User: The target is a thioesterase family protein from an unclassified Salinibacterium: MDAYGHVNNVEILRLVEEARVRVLWRGDGSVHDVPTAVLDPGTGSTWTVVARLETEYLAQMPYLRQPIDIEVWFGAIGGASFDMSFELFSPAGLVPRVLFARASVTLVTVDAGDGRPTRIPRSYREAWADYTEEPVAFTRRSRG

The starting binder is a nanobody: EVQLVESGGGLVQAGGSLRLSCVASGIPLSDLFLAWYRQPPGNERDWVATIDLLQGLYADSVKGRFTVSRDNAKNTLYLQMNSLEPEDTATYYCWDILNDIWGQGTLVTVSS

Modelled complex:
């Protein structure tokens, strides 16, 4: 990290993790959680582990003064696993708009106490359903 | 399609060892997230062990005695069971959590 003039692959994975945490996990109550943030790090009985991570690096990301634009959505939601998709774009308002990277993360729900796999609670499925039925937050149609 | 086939079960005396195999077909083992469960006679399935990307996780009842491992070249997950006790008698299943697929099971009987 310290030797690079550009954002390296490890930092891109960190950005994906930060976006995933914002989407899934409740904060400290001082800011509004998004509707999908149903996991509670303090009191929840359900945790997640990463089962698979896939990335494509499409353009080199320079250090930018403005935050990048990350689009996130849910894919398949199984019994104890679910997918999340990410696209990392140049900051809003910069021209041209550049897609830097794509990521797909597969997560497994586990018991917070002993780590055994658990079924995804119905309330989580319901909170996530509106963000998996439409590709409205994420698109490949930027120039098409 | 994706199939999981367990093998290696049998009759063993207490204190003995067995190695169970779970052979996956239709998908590389590296694309799976696998666990071992067991069903004792007359009881529900209980979690035994999970292998994640980094290490195995184990139920307390088997820690120190059982070890999960994988061989990606053979597309096979293993469960090494040492210091077997009669309470370990069960049908052992592997479960592909990502695709929600179970194997047919392999019976382990531990006699005293």
């Amino acid at each position: 990290m310290d030797a690079y003039g550009h954002v390296n692959n490890v930092e891109i994975l960190r950005l994906v993790e930060e976006a995933r945490v914002r989407v899934l996990w409740r904060g400290d109550g001082s800011v509004h959680d998004v509707p999908t943030a149903v996991l509670d790090p303090g009191t929840g009985s359900t945790w997640t582990v990463v089962a698979r991570l896939e990335t494509e690096y499409l353009a080199q990301m320079p250090y930018l003064r403005q935050p990048i634009d990350i689009e996130v959505w849910f894919g398949a939601i199984g019994g104890a696993s679910f997918d999340m998709s990410f696209e990392l774009f140049s900051p809003a308002g910069l021209v041209p708009r550049v897609l830097f990277a794509r990521a797909s993360v597969t997560l497994v729900t586990v018991d917070a106490g002993d780590g055994r796999p658990t079924r995804i609670p119905r309330s989580y499925r319901e909170a996530w359903a509106d963000y998996t039925e439409e590709p409205v937050a994420f698109t490949r149609r930027s120039r098409g | 399609e994706v199939q999981l086939v367990e093998s290696g079960g049998g009759l063993v005396q207490a204190g003995g060892s067995l190695r169970l195999s779970c052979v996956a077909s239709g998908i590389p083992l590296s694309d799976l997230f696998l666990a071992w469960y067991r069903q004792p006679p007359g009881n529900e399935r209980d979690w035994v062990a999970t292998i994640d990307l980094l290490q195995g996780l184990y139920a307390d009842s088997v820690k120190g005695r059982f070890t999960v491992s994988r061989d990606n070249a053979k597309n096979t997950l293993y469960l090494q069971m040492n210091s077997l006790e009669p309470e370990d008698t069960a049908t052992y299943y592997c479960w592909d959590i990502l695709n929600d697929i179970w194997g047919q099971g392999t019976l382990v009987t531990v006699s005293s």

How does it sit?

Reply: Every structure and outcome here is a model's prediction, not a measurement. Numbering runs sequentially along each chain. The binder's Phe33, Ile97 and Leu98 cover target strand residues Val49, Ala51, Thr106 and Val108, with Ile97 also reaching Ala80 and Pro117. Binder Trp47 and Trp95 lie against the target loop containing Pro117, and the backbone of binder Asp31 hydrogen-bonds to target Arg52.

User: Estimate how the binder replacements aspartate 31 to glutamate and isoleucine 97 to methionine affect binding.

Reply: They likely impair it greatly. No reliable pose emerges, so contacts cannot show which replacement is responsible.

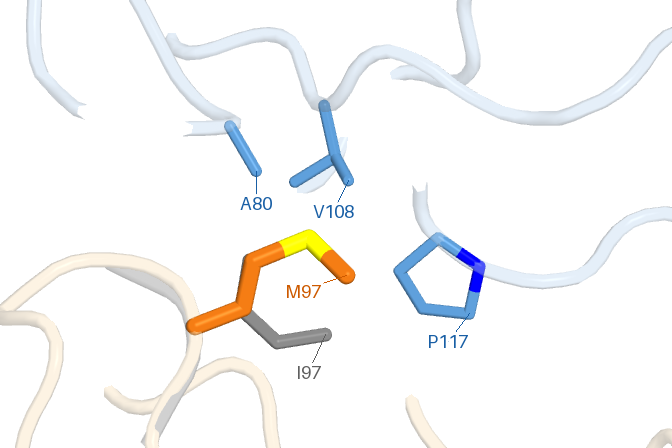
Isoleucine 97 to methionine, overlaid on the earlier pose near target Ala80, Val108 and Pro117, with the old side chain gray, the new orange and the target blue. In every panel, a dashed line is a polar contact in that particular model; the text follows the consensus of the predictions, so the two can differ.

User: Judge aspartate 31 to glutamate, phenylalanine 33 to isoleucine and leucine 53 to tryptophan: does binding drop?

Reply: Yes, predicted binding drops sharply, with no dependable pose. Phe33's ring had covered target Val49, Ala51 and Val108, while Leu53 had no stable contact. The effects cannot be separated, and the start remains the parent sequence.

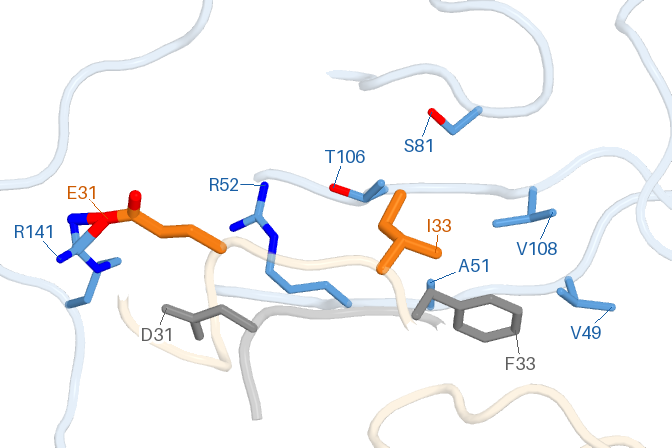
Phenylalanine 33 to isoleucine and aspartate 31 to glutamate, near target Val49, Ala51, Arg52 and Val108.

User: Is binding predicted to strengthen with phenylalanine 33 to alanine, aspartate 52 to isoleucine and isoleucine 97 to methionine?

Reply: Yes, it appears stronger, and this becomes the parent sequence. The pose shifts. Ala33 only grazes the target, while Ile52, unlike the aspartate, rests on target Val49 and Ala51. Met97 keeps isoleucine's contacts and adds backbone hydrogen bonding with target Gly79, Ala80 and Ser81. Binder Leu98 moves from target Ala51 to Ala76 and Ser81. Removing the ring may make room for this fit, but no replacement earns the credit alone.

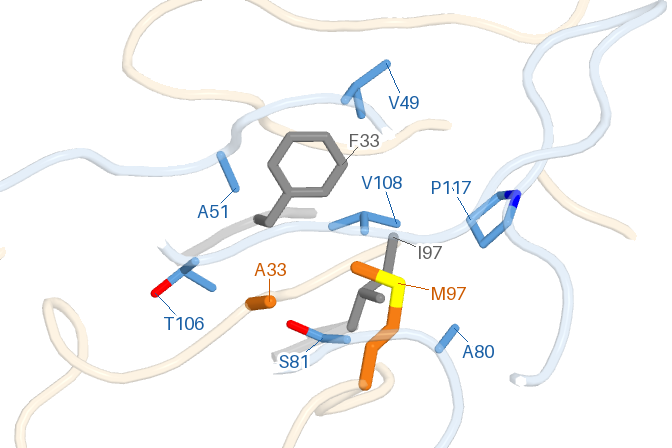
Isoleucine 97 to methionine and phenylalanine 33 to alanine, near target Val49, Ala51, Ala80 and Val108.

User: Estimate the effect of methionine 97 to phenylalanine.

Reply: It likely impairs binding severely, leaving no trustworthy pose. Flexible methionine fits against target Ala80, Val108 and Pro117, where a rigid ring may be too bulky to let the backbones pair.

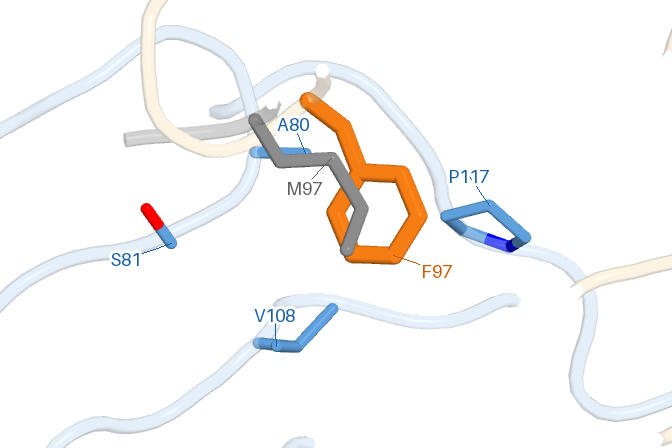
Methionine 97 to phenylalanine, near target Ala80, Ser81, Val108 and Pro117.

User: Does binding drop with leucine 32 to threonine, isoleucine 52 to aspartate and methionine 97 to leucine?

Reply: Yes, steeply in the prediction, and the pose is uncertain. Leu32 only brushed target Arg52, so I suspect the charge facing target Val49 or the branched side chain at 97.

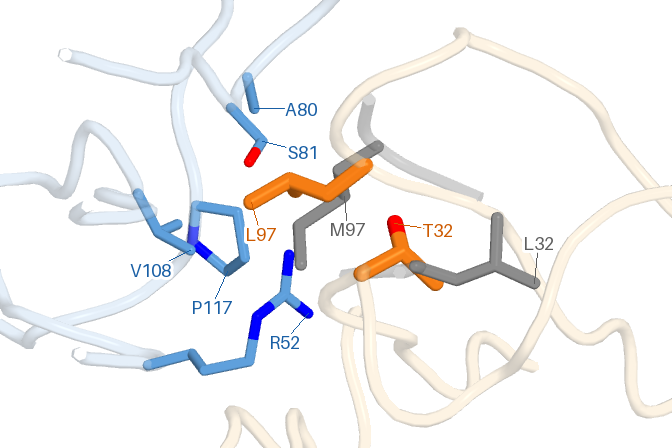
Methionine 97 to leucine and leucine 32 to threonine, overlaid on the earlier pose near target Arg52, Ala80 and Val108.

User: Is a variant with isoleucine 52 to asparagine, leucine 53 to aspartate and methionine 97 to tyrosine predicted to bind more strongly?

Reply: No, it appears far weaker, with no convincing placement. Ile52 and Leu53 both lay against target Ala51, and Leu53 also bonded to its backbone. Polar side chains may suit that strand poorly, and tyrosine again brings a ring to 97.

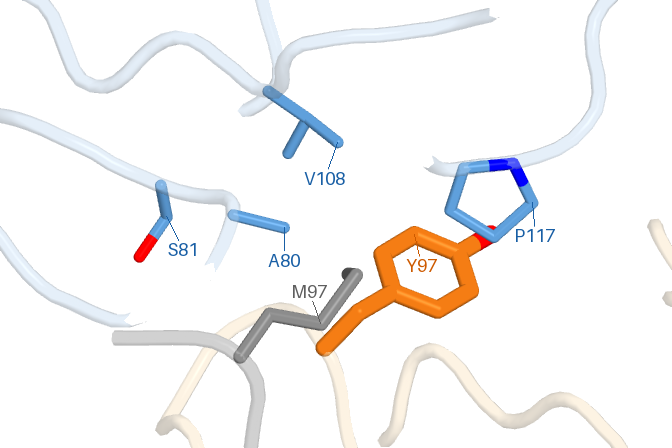
Methionine 97 to tyrosine, near target Ala80, Ser81, Val108 and Pro117.

User: Estimate the effect of leucine 32 to aspartate with aspartate 100 to serine.

Reply: They likely impair binding heavily, and no pose is credible. Binder Asp100 touched target Gly79 and formed a salt bridge with Arg119, which neutral serine cannot do. The new charge at 32 could also contribute.

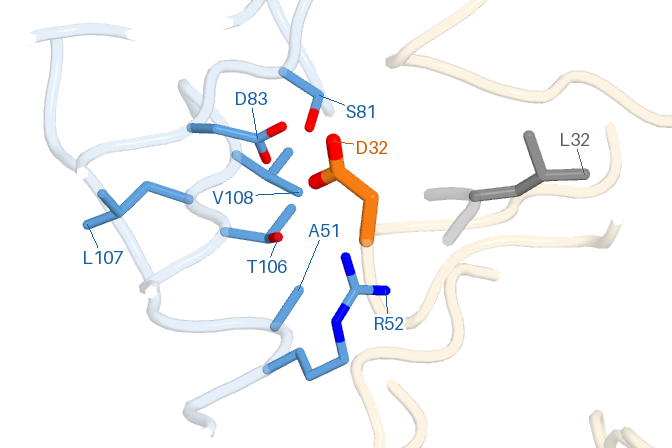
Leucine 32 to aspartate, overlaid on the earlier pose near target Ala51, Arg52 and Thr106.

User: Judge alanine 33 to phenylalanine, isoleucine 52 to aspartate and aspartate 100 to glutamate: does binding drop?

Reply: Yes, it is predicted to fall a long way, without a settled pose. Restoring the ring may crowd the shifted interface, aspartate removes the nonpolar partner of target Val49, and glutamate may misplace the charge facing target Arg119. Their shares are unknown.

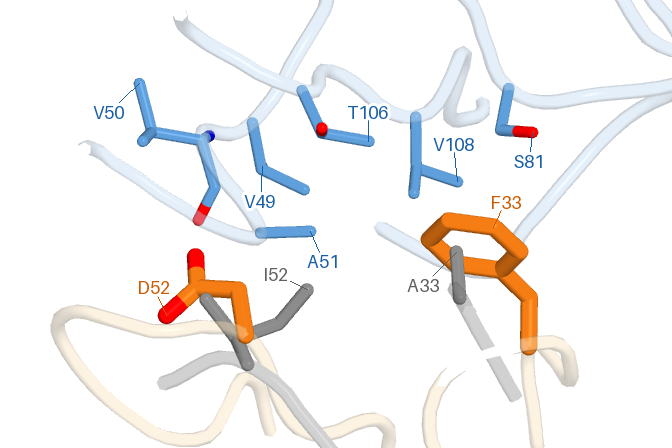
Isoleucine 52 to aspartate and alanine 33 to phenylalanine, near target Val49, Ala51 and Val108.

User: Is aspartate 31 to glutamate alone predicted to bind more strongly?

Reply: Yes, it appears stronger and joins the parent sequence. Asp31 skimmed target Arg52, whereas the longer Glu31 reaches a salt bridge with target Arg141. That plausibly outweighs Ile52 leaving target Ala51 and Leu53 leaving target Arg52. The same replacement featured in much weaker variants earlier, so context matters.

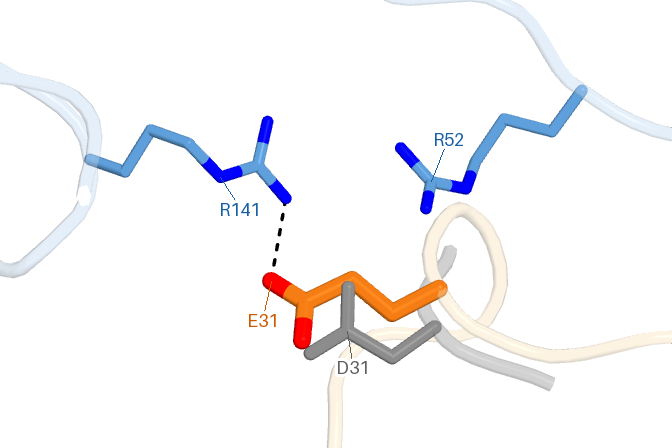
Aspartate 31 to glutamate, near target Arg52 and Arg141.

User: Estimate the effect of leucine 32 to threonine with glutamine 55 to glycine.

Reply: They likely improve binding, and both enter the parent sequence. Leu32 had no lasting contact by now, and Thr32 just grazes target Thr106. Neither residue at 55 holds a steady contact, but binder Leu57 now settles on target Val49. The benefit may be indirect, perhaps through loop shape, and cannot be assigned to either replacement.

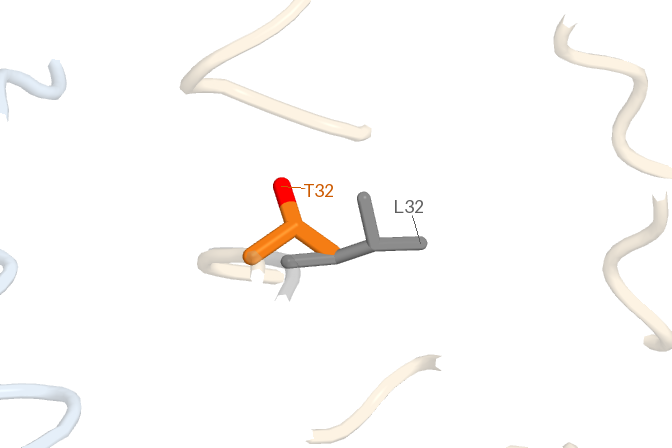
Leucine 32 to threonine, with no target residue close enough to draw.

User: Does binding drop with leucine 57 to tyrosine?

Reply: Yes, predicted binding drops. Both side chains lie against target Val49, so the contacts do not explain the loss. Leucine stays.

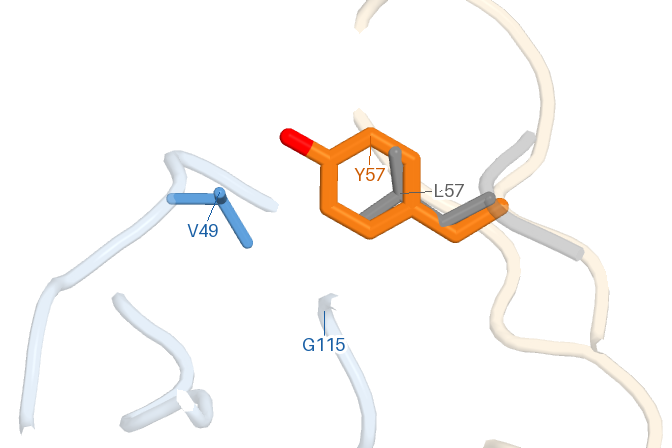
Leucine 57 to tyrosine, near target Val49 and Gly115.

User: Is isoleucine 52 to glutamate predicted to strengthen binding?

Reply: No, it appears much weaker, and the model finds no reliable arrangement. This trial isolates position 52. Isoleucine covered target Val49, which offers a charged group nothing to compensate for lost water.

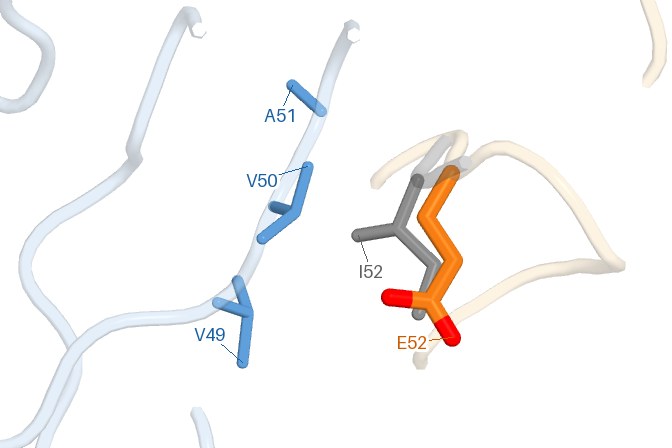
Isoleucine 52 to glutamate, overlaid on the earlier pose near target Val49, Val50 and Ala51.

User: Estimate the effect of serine 30 to arginine, threonine 32 to lysine and isoleucine 52 to arginine.

Reply: They likely impair binding greatly, leaving the pose unresolved. Ser30 and Thr32 made only glancing contacts. Positive charges may be repelled by target Arg52 and Arg141, and target Val49 again loses its isoleucine partner.

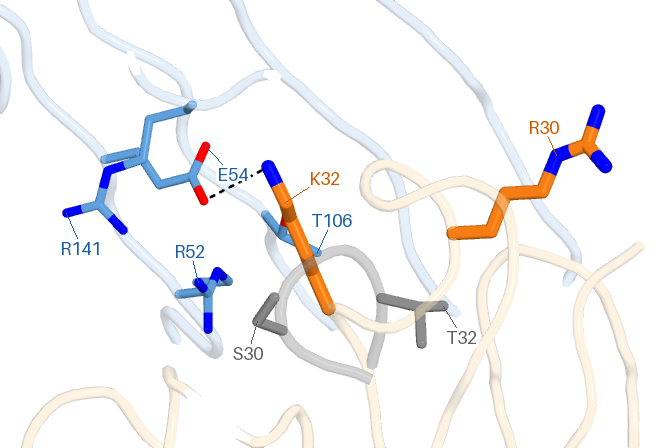
Threonine 32 to lysine and serine 30 to arginine, near target Arg52, Thr106 and Arg141.

User: Judge isoleucine 52 to aspartate, leucine 57 to isoleucine and methionine 97 to isoleucine: does binding drop?

Reply: Yes, the predicted drop is large. Ile57 still meets target Val49, but Asp52 leaves it and merely skims Val50 and Ala51. Ile97 keeps the nonpolar contacts without the backbone hydrogen bonding, and binder Asp46 loses its salt bridge to target Arg116. New contacts from binder Leu53 and Leu98 apparently cannot compensate.

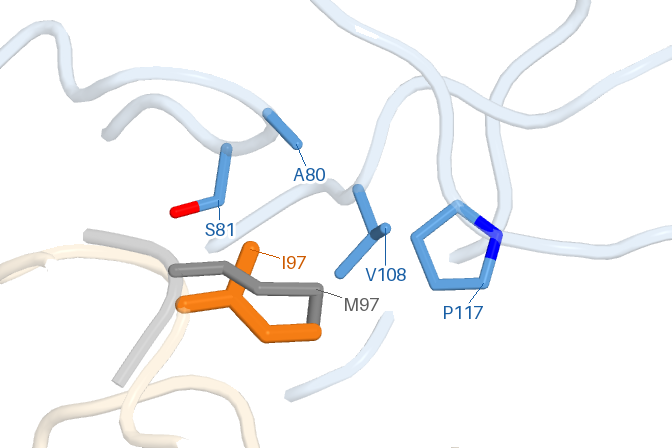
Methionine 97 to isoleucine, near target Ala80, Ser81, Val108 and Pro117.

User: Is serine 30 to asparagine predicted to bind more strongly?

Reply: No, it appears comparable. A light touch on target Arg52 becomes a backbone hydrogen bond, with no evident benefit. The parent sequence keeps serine.

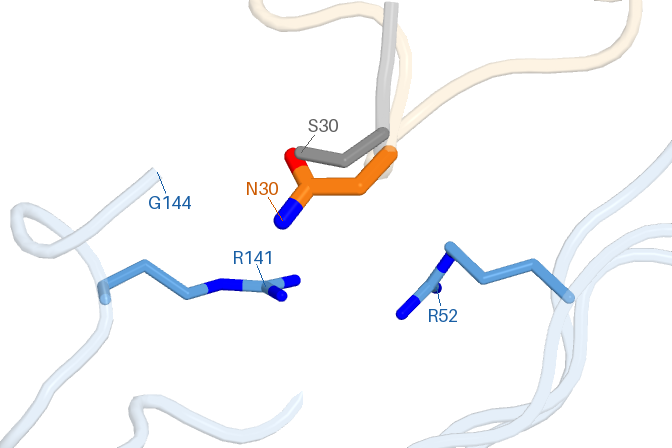
Serine 30 to asparagine, near target Arg52, Arg141 and Gly144.

User: Estimate the effect of leucine 98 to phenylalanine.

Reply: It likely impairs binding, so leucine stays. Leu98 lies across target Ala76, Ser81, Phe82 and Asp83. The ring trades Asp83 for Gly78, while binder Trp95 and Asp100 lose touch with target Gly79, suggesting that its bulk displaces its neighbors.

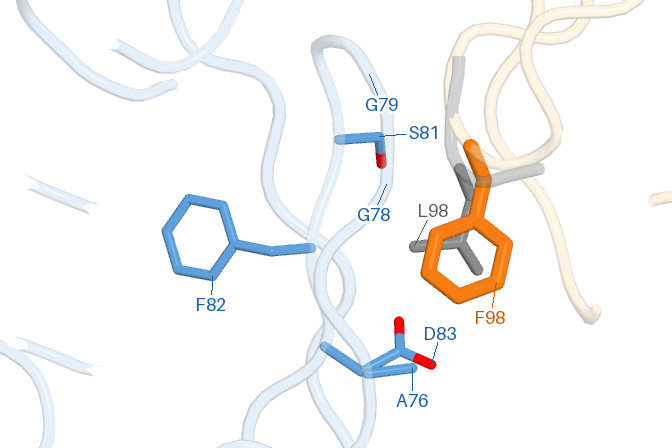
Leucine 98 to phenylalanine, near target Ala76, Gly78, Ser81 and Phe82.

User: Which design comes out best?

Reply: The parent sequence carrying Glu31, Thr32, Ala33, Ile52, Gly55 and Met97 has a confidently modelled interface and is predicted to bind far better than the start: EVQLVESGGGLVQAGGSLRLSCVASGIPLSETALAWYRQPPGNERDWVATIILLGGLYADSVKGRFTVSRDNAKNTLYLQMNSLEPEDTATYYCWDMLNDIWGQGTLVTVSS

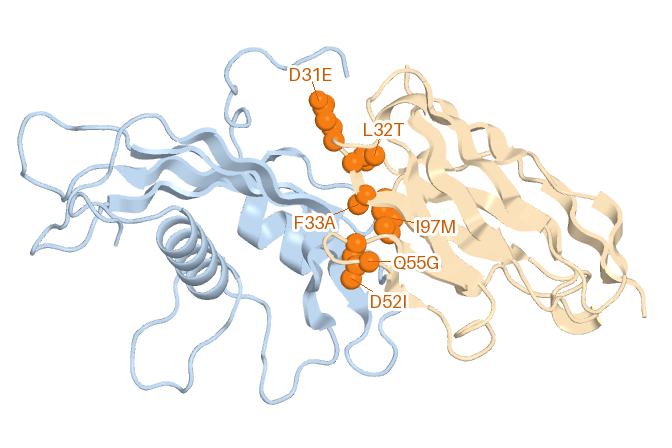
The final complex, with the target pale blue, the binder pale orange and side chains differing from the start as orange spheres.

User: What does this target want from a binder?

Reply: The predictions favor nonpolar side chains of moderate size, supported by backbone pairing. Binder Met97 covers target Ala80, Val108 and Pro117 while bonding to the backbone from Gly79 to Ser81, with Leu98 alongside. Binder Ile52 and Leu57 cover target Val49, and Leu53 pairs with the backbone of target Val50.

Around these, binder Tyr37 and Trp47 rest on target Pro117, Trp95 rests on Gly79 and Ala80, and Asp46 and Asp100 form salt bridges with target Arg116 and Arg119. Glutamate is favored at 31, though its bridge to target Arg141 is not among the final contacts. Ala33, Thr32 and Gly55 are supported only in combination.

The predictions argue against rings at 57, 97 and 98 and a negative charge at 52. Less certainly, since they came with other replacements, they also disfavor other polar residues at 52, branched side chains at 97, positive charges at 30 and 32, and replacing Asp100.